# Designing a nanobody against a Salinibacter PIN domain-containing protein

Target, a PIN domain-containing protein from Salinibacter: MASSSSGKPRSPGPTGIPDPPPNPSRRENEPVLDTMVLQAFGFGHPEGIETLLRVLQVQRARFPAEVYNDETLPLPQDDEDLSELALGLNYAERQIRTRPRVEAERFESWIDNASQLQEHLRGGTLEIDPLRTEELPEREDLTETYGIGRGEAACLVLAQRRGAPAVFVSADQEACEVADEIGIPRTTIRDLLERWVDIFSPPVEDFDAMIEGLRRARFDPGKDFVAPLRETLS

Starting nanobody, numbered sequentially along its chain: EVQLVESGGGLVQTGGSLRLSCTASGSIIENMASGWYRQVPGTQYELVAGITRVGRLNYEDSVKGRFTISRDNAKNTLYLQMNSLKPEDTGMYYCAGLELATLTVSWGQGTQVTVSS

Structure prediction before any mutation:
């Protein structure tokens, strides 16, 4: 973001030439990821998050603690205190213990792939950006008014605070309609898959592996969407 | 290619007013989520005032009631009317906008606002 301590142009400094501002004419968007996006890419494929960031053409994405919080970060507490993705990981661990091995294998892959989330958090390419206490009423208002989940509402509040660079990234049509209603820029997993093919032209094997991974992580883009897109990779 | 050009900054006494302008080319400002940002030295850029594509407004608490963001579609220009200026409003002001079709964020070069006591 800022390359120098002040970042502010003014009278020339000691060298007679002020530090240039950051190159503001082109900057990365600021993605705000909802739970299903993190689940689909984070559980579905071992390089899912890296691929997501590359397709978005950003070095960093963020999300509120309602979406995912490692257990060491503080979060306002109530009977919904666990983040949505943490609940998903707990469910996967429970399934591994209780199901036949064949059925458990999917959940084992979720747990294995999910280690990438901590790696990206440690490396700073994913960032938890918690809501402020004064923002919590707006989160509740969005959930009450539009019937969307708390994770999605928190993403929209965060995107609103970040302003024009923010892009809400979602898989949920209802949440996207709310984003459109209140004017928050947004994109979807399907839009990102199109972008991946159009800009990066991945090998068809990599595309197929990603699609299968997303399905195993409970996001199915649909045959009518996937088949034409895949065909362009011949 | 989207370009944003700010103007209207300057030196003004406490209690005075300034109007910042941000003229867009290569895109329609009305179709962008856009806003004004300022940088307090040693910190990140923070939103001062924003306007969504559908016209919802958002203001930093310290400027509410004093600053007004608006658009003039005929001139493809975003404005920030700043009234009752205080020395703590001093800073570099930038406009920014996001074009959804490309996920591209454009920023202007900035315009300096200095409020003297």

All structures and effects on binding described here are computed predictions, untested by experiment.

## 1. R53L+L57T

R53L+L57T, in CDR2, scored above the starting nanobody and became the working design. Arg53 had only grazed the target's loop residue Gly183. Leu53 packed against Gly183 and Pro185, nonpolar surfaces suited to leucine, and formed a main-chain hydrogen bond with Gly183. The binder's Thr52 also gained a bond to the target's Ile182 backbone. Position 57 made no lasting contact either way, so Leu53 was the likelier contributor, though it was not tested alone.

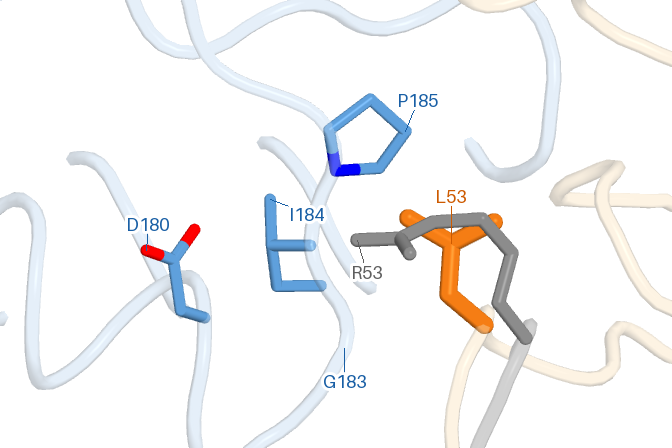
R53L near the target's Gly183 and Pro185, with the old side chain gray, the new one orange and target residues blue. Only one of the repeated predictions is pictured each time, with dashes for its possible hydrogen bonds; the text counts only contacts that most of the models share.

## 2. A33I+T52S

A33I+T52S scored far below the working design. In CDR1, Ala33 had rested on the target's Pro185, while Thr52 had bonded to Ile182 and packed on Gly183. Branched isoleucine may have fitted poorly, or serine may have lost useful packing, but no reliable pose emerged to distinguish these possibilities.

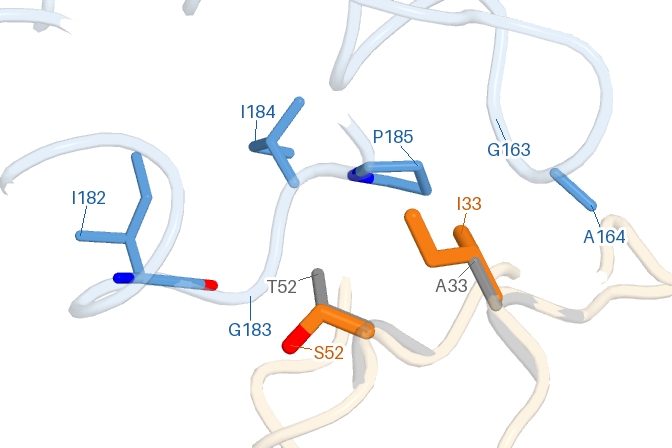
A33I+T52S laid onto the earlier pose, near the target's Ile182, Gly183 and Pro185.

## 3. L98M+L103T

The CDR3 variant L98M+L103T fell far below the working design. Both leucines had packed on the target's strand residue Val167, with Leu98 also reaching Pro185 and Leu103 reaching Thr187. Flexible methionine and shorter, more polar threonine might cover this patch less well, although the variant's placement was too uncertain to tell.

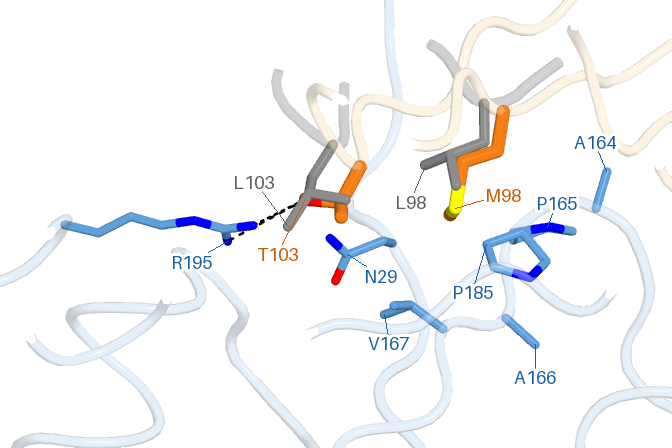
L98M+L103T near the target's Asn29, Val167 and Pro185.

## 4. G35L+L53Y

With G35L+L53Y, the design scored far below the working one. The binder's Gly35 had lain just within reach of the target's Ala164, and Leu53 had fitted against Gly183 and Pro185. Both replacements added bulk, so crowding was plausible, but the model found no dependable arrangement.

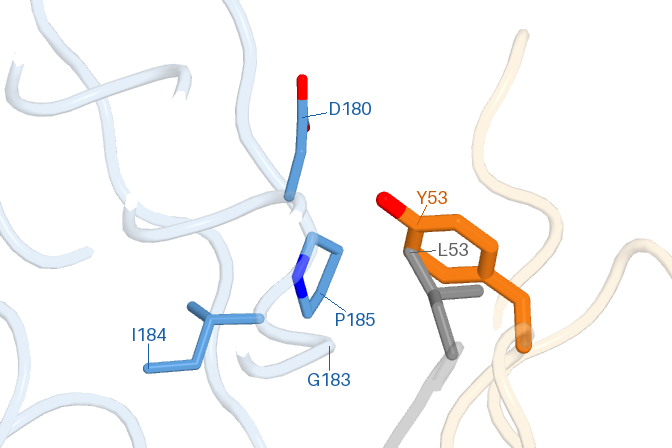
L53Y beside the target's Gly183 and Pro185.

## 5. A33Q

A33Q alone scored below the working design. Gln33 kept alanine's contact with the target's Pro185, added packing on Gly163 and Ala164, and hydrogen-bonded to the backbone of Gly163, Ala164 and Ala166. An amide suits exposed backbone because it both donates and accepts hydrogen bonds. The added contacts did not explain the decline, though an accompanying shift in pose may have carried a cost.

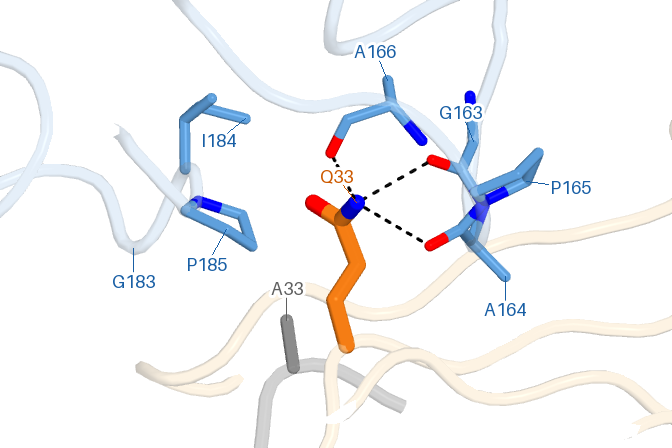
A33Q among the target's Gly163, Ala164, Ala166 and Pro185.

## 6. S34P+T52I

S34P+T52I came in below the working design. Pro34 lost serine's marginal contact with the target's Ala164. Ile52 still packed on Gly183 but, lacking a hydroxyl, made no bond to Ile182. The binder's Ala33, Leu53 and Val54 also lost contacts along the target's Ile182–Pro185 stretch. New framework contacts with the target's Asp19 apparently did not compensate.

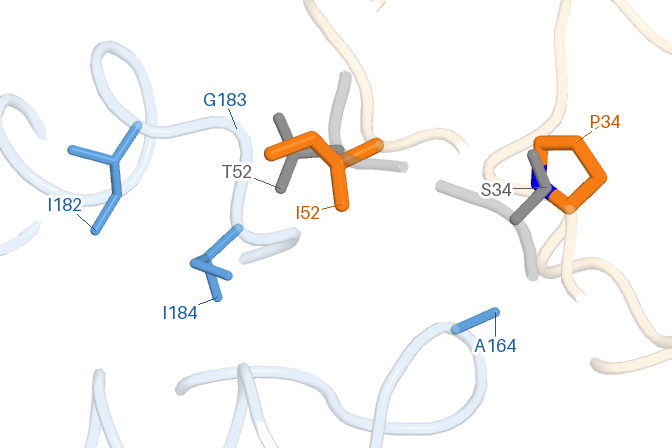
S34P+T52I near the target's Ala164, Ile182 and Gly183.

## 7. L103N+V105E

L103N+V105E scored far below the working design. Leu103 had covered the target's Val167 and Thr187, while Val105 had packed on Arg27, Glu28, Asn29 and Pro165. Both had also made hydrogen bonds through their main chains. No credible pose remained, possibly because the polar replacements weakened packing or brought a negative charge near Glu28.

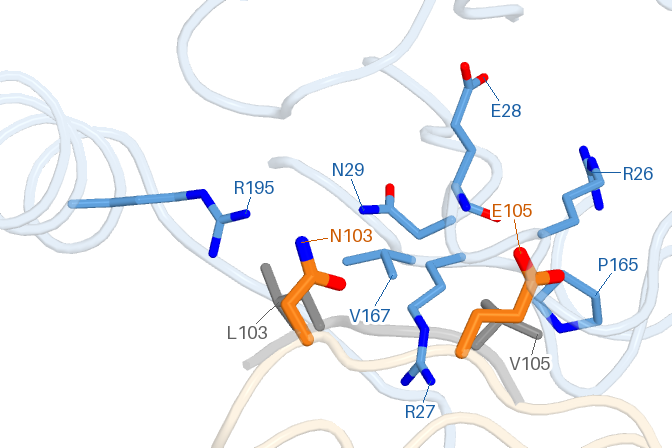
L103N+V105E overlaid on the earlier pose, near the target's Glu28, Asn29, Pro165 and Val167.

## 8. A33D

On its own, A33D dropped far below the working design. Ala33 had touched the target's Pro185, and the aspartate variant could not be placed with confidence. A carboxylate is costly to bury and cannot donate hydrogen bonds to backbone carbonyls, which probably made it a poor match here.

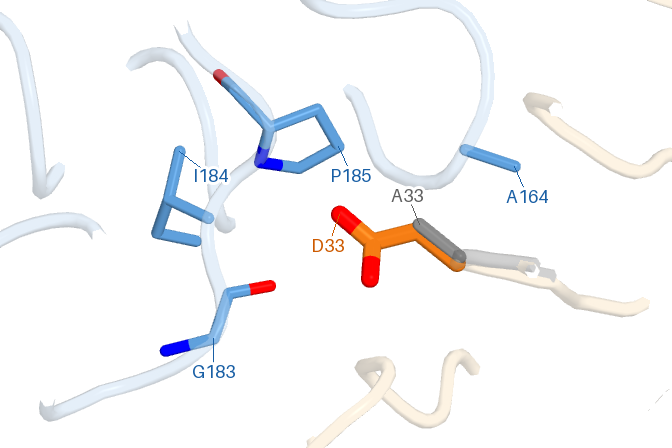
A33D superimposed on the earlier pose, near the target's Ala164 and Pro185.

## 9. V54R+A96F+V105Y

The variant V54R+A96F+V105Y scored far below the working design. Val54 had packed on the target's Ile182 and Gly183, Ala96 had brushed Ala164, and Val105 had lain against Arg27–Asn29 and Pro165. Three much larger side chains may have prevented a close approach, but without a trustworthy pose none could be singled out.

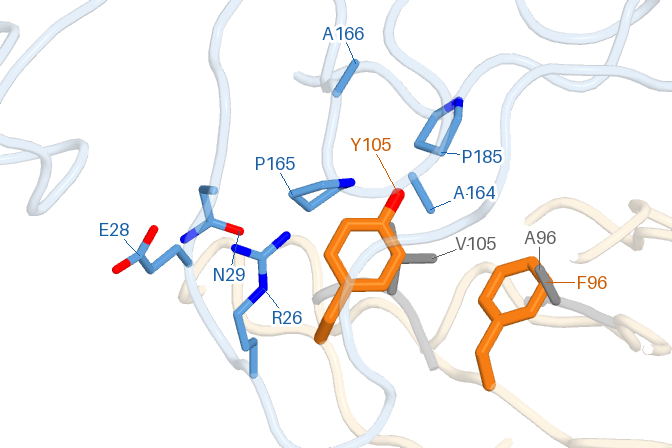
A96F+V105Y near the target's Glu28, Asn29, Ala164 and Pro165.

## 10. T52N

T52N scored above the working design and took its place. Like threonine, Asn52 bonded to the target's Ile182 backbone and packed on Gly183. Its amide may have offered better geometry at this helix end, and the binder's Thr104 gained packing on the target's Arg26. The gain belonged to this one replacement, although the nearly unchanged local contacts left its cause unclear.

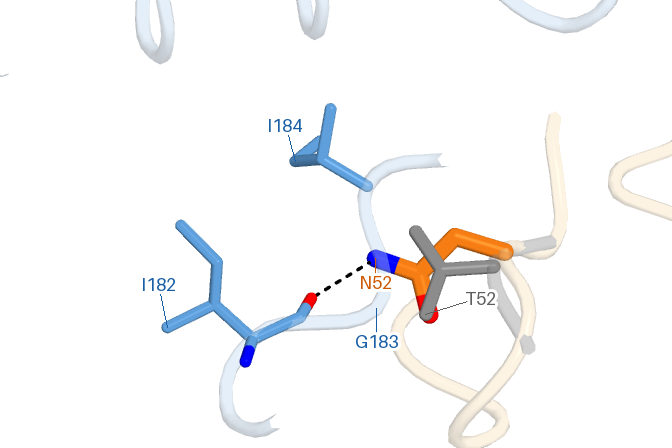
T52N beside the target's Ile182 and Gly183.

## 11. N52Y+L98I+V105K

N52Y+L98I+V105K landed far below the working design and yielded no reliable pose. Tyrosine removed the small amide that had bonded to the target's Ile182, isoleucine reshaped the side chain lying on Val167 and Pro185, and lysine put a charge where valine had met Asn29 and Pro165. Any of these could have spoiled the fit.

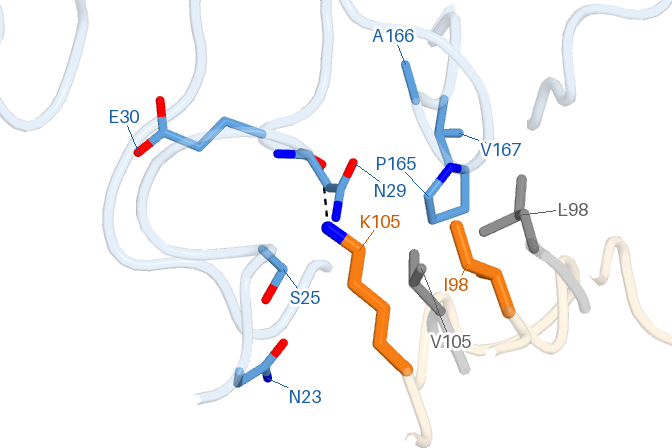
L98I+V105K near the target's Asn29, Pro165 and Val167.

## 12. A33Q+R56I+L100K

A33Q+R56I+L100K scored above the working design, and all three replacements were carried forward. Gln33 again bonded to the backbone of the target's Gly163, Ala164 and Ala166. Ile56 gave up arginine's salt bridge with Glu138 but kept a hydrophobic contact with Ile182. Lys100 lost leucine's packing on Pro185 and had no stable partner.

The pose shifted. The binder's Asn52 gained a bond to the target's Gln160, Tyr37 packed on Ala164 and Leu98 reached Pro165. Meanwhile, Thr102, Thr104 and Val105 lost interactions with the target's Arg195, Arg26 and Arg27, respectively. Since A33Q alone had lowered the score earlier, any benefit from it seemed to depend on Asn52 or the two accompanying replacements.

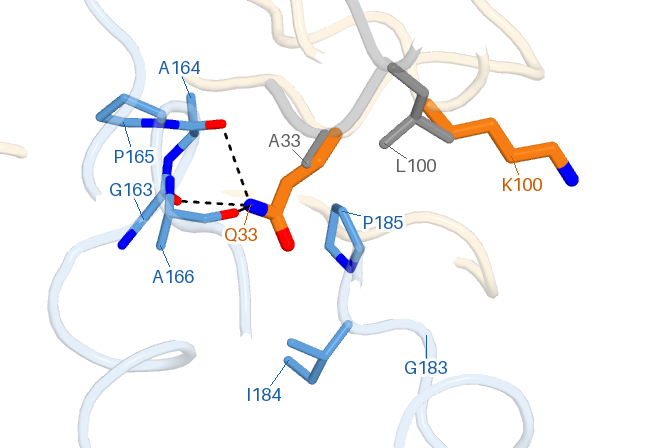
A33Q+L100K near the target's Gly163, Ala164, Ala166 and Pro185.

## 13. Q33Y+L98V

Q33Y+L98V scored far below the working design. Tyr33 bonded to the target's Gln160 backbone and packed on Gly163, Ile184 and Pro185, but lost glutamine's backbone bonds. The shorter Val98 no longer reached the target's Val167, and the binder's Asn52 lost its bond to Gln160. The ring's new contacts appeared insufficient to offset these losses.

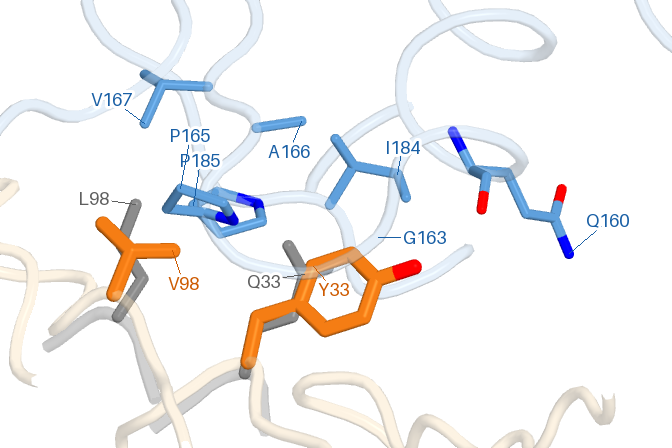
Q33Y+L98V near the target's Gln160, Gly163, Val167 and Pro185.

## 14. N52Q+T104D

Combining N52Q+T104D put the variant far below the working design. Gln52, one methylene longer than asparagine, stayed on the target's Gly183 but lost the bonds to Gln160 and Ile182. Asp104 formed a salt bridge with Arg26, where threonine had made no lasting contact. The pose moved, costing Gln33 its bond to the target's Ala164 and Leu98 its packing on Val167. A peripheral charge pair seemingly could not make up for a disturbed center.

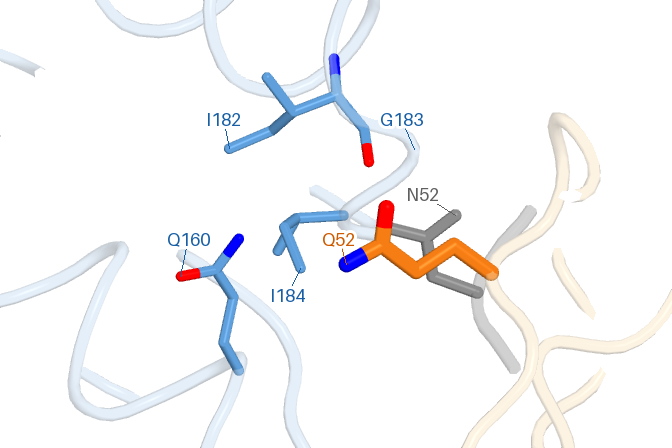
N52Q near the target's Gln160, Ile182 and Gly183.

## 15. N58D+A96V+L103N

N58D+A96V+L103N scored far below the working design, with no dependable pose. Asn58 had hydrogen-bonded to the target's Gln160, and aspartate removed its donor group. Valine added bulk near the target's Ala164, while Asn103 made the side chain facing Val167 and Thr187 polar. Their separate effects remained unresolved.

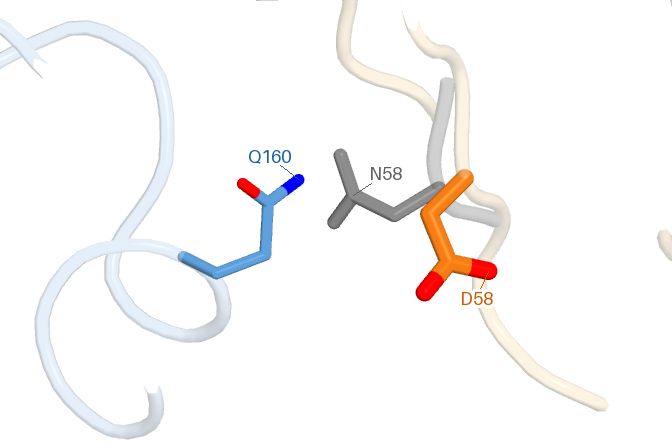
N58D placed on the earlier pose, beside the target's Gln160.

## 16. V54P+I56L+N58Q

The CDR2 variant V54P+I56L+N58Q fell far below the working design. Val54 and Ile56 had both packed on the target's Ile182, and Asn58 had bonded to Gln160. Proline constrains the backbone, leucine branches differently and glutamine reaches farther. CDR2 may therefore have lost its fit, though no convincing pose was available to check.

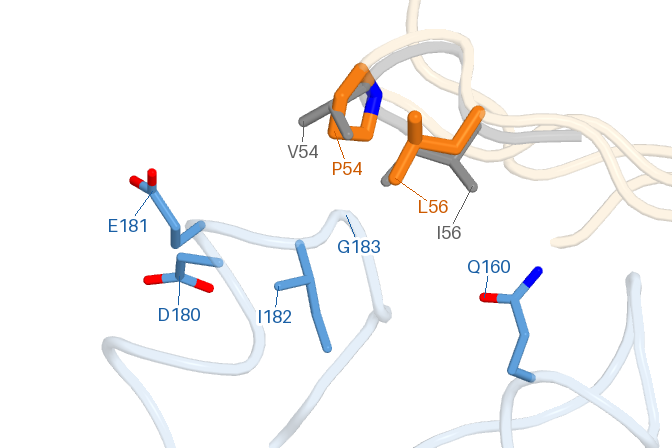
V54P+I56L laid over the earlier pose, near the target's Ile182 and Gly183.

## The best design and what the target favors

Variant 12 was the best overall. It carried A33Q+T52N+R53L+R56I+L57T+L100K, scored far above the starting nanobody and had a confidently predicted interface.

Final sequence: EVQLVESGGGLVQTGGSLRLSCTASGSIIENMQSGWYRQVPGTQYELVAGINLVGITNYEDSVKGRFTISRDNAKNTLYLQMNSLKPEDTGMYYCAGLEKATLTVSWGQGTQVTVSS

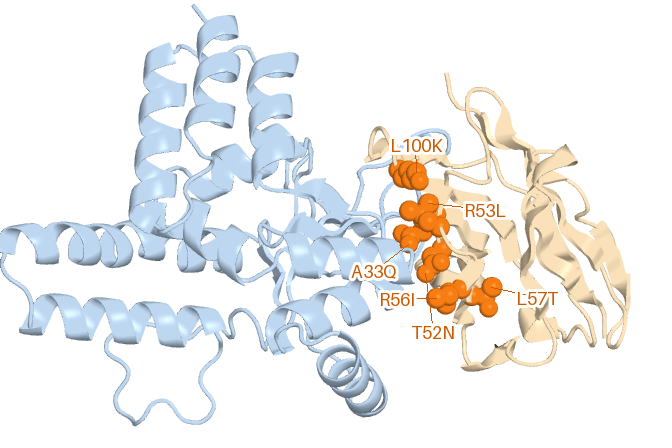
The whole final complex, with the target pale blue, the binder pale orange and side chains that differ from the start as orange spheres.

The predictions favor a binder that pairs polar side chains with the target's exposed backbone. Gln33 and framework Tyr37 did this along the target's Arg162–Ala166, although glutamine appeared only in the right context to be an asset. Position 52 did best with asparagine, which bridged the target's Gln160 and Ile182 backbone, with the binder's Asn58 also bonding to Gln160.

Around these bonds, the models favor medium-sized aliphatic side chains. The binder's Leu53, Val54 and Ile56 covered the target's Ile182, Gly183 and Pro185. Leu98, Leu103 and Val105 covered Pro165, Val167 and their surroundings, while framework Tyr45 and Trp107 rested on the target's Pro21 and Pro24. Binder positions 57 and 100 made no steady contact.

The predictions argue most directly against aspartate at binder position 33. They also discourage added bulk at 35 and 96, polar replacements at 103 and 105, and even conservative changes at 52 and 98, though those were tested only in combinations. Keeping the central hydrogen bonds and packing appeared to matter more for predicted binding than having salt bridges at the edge.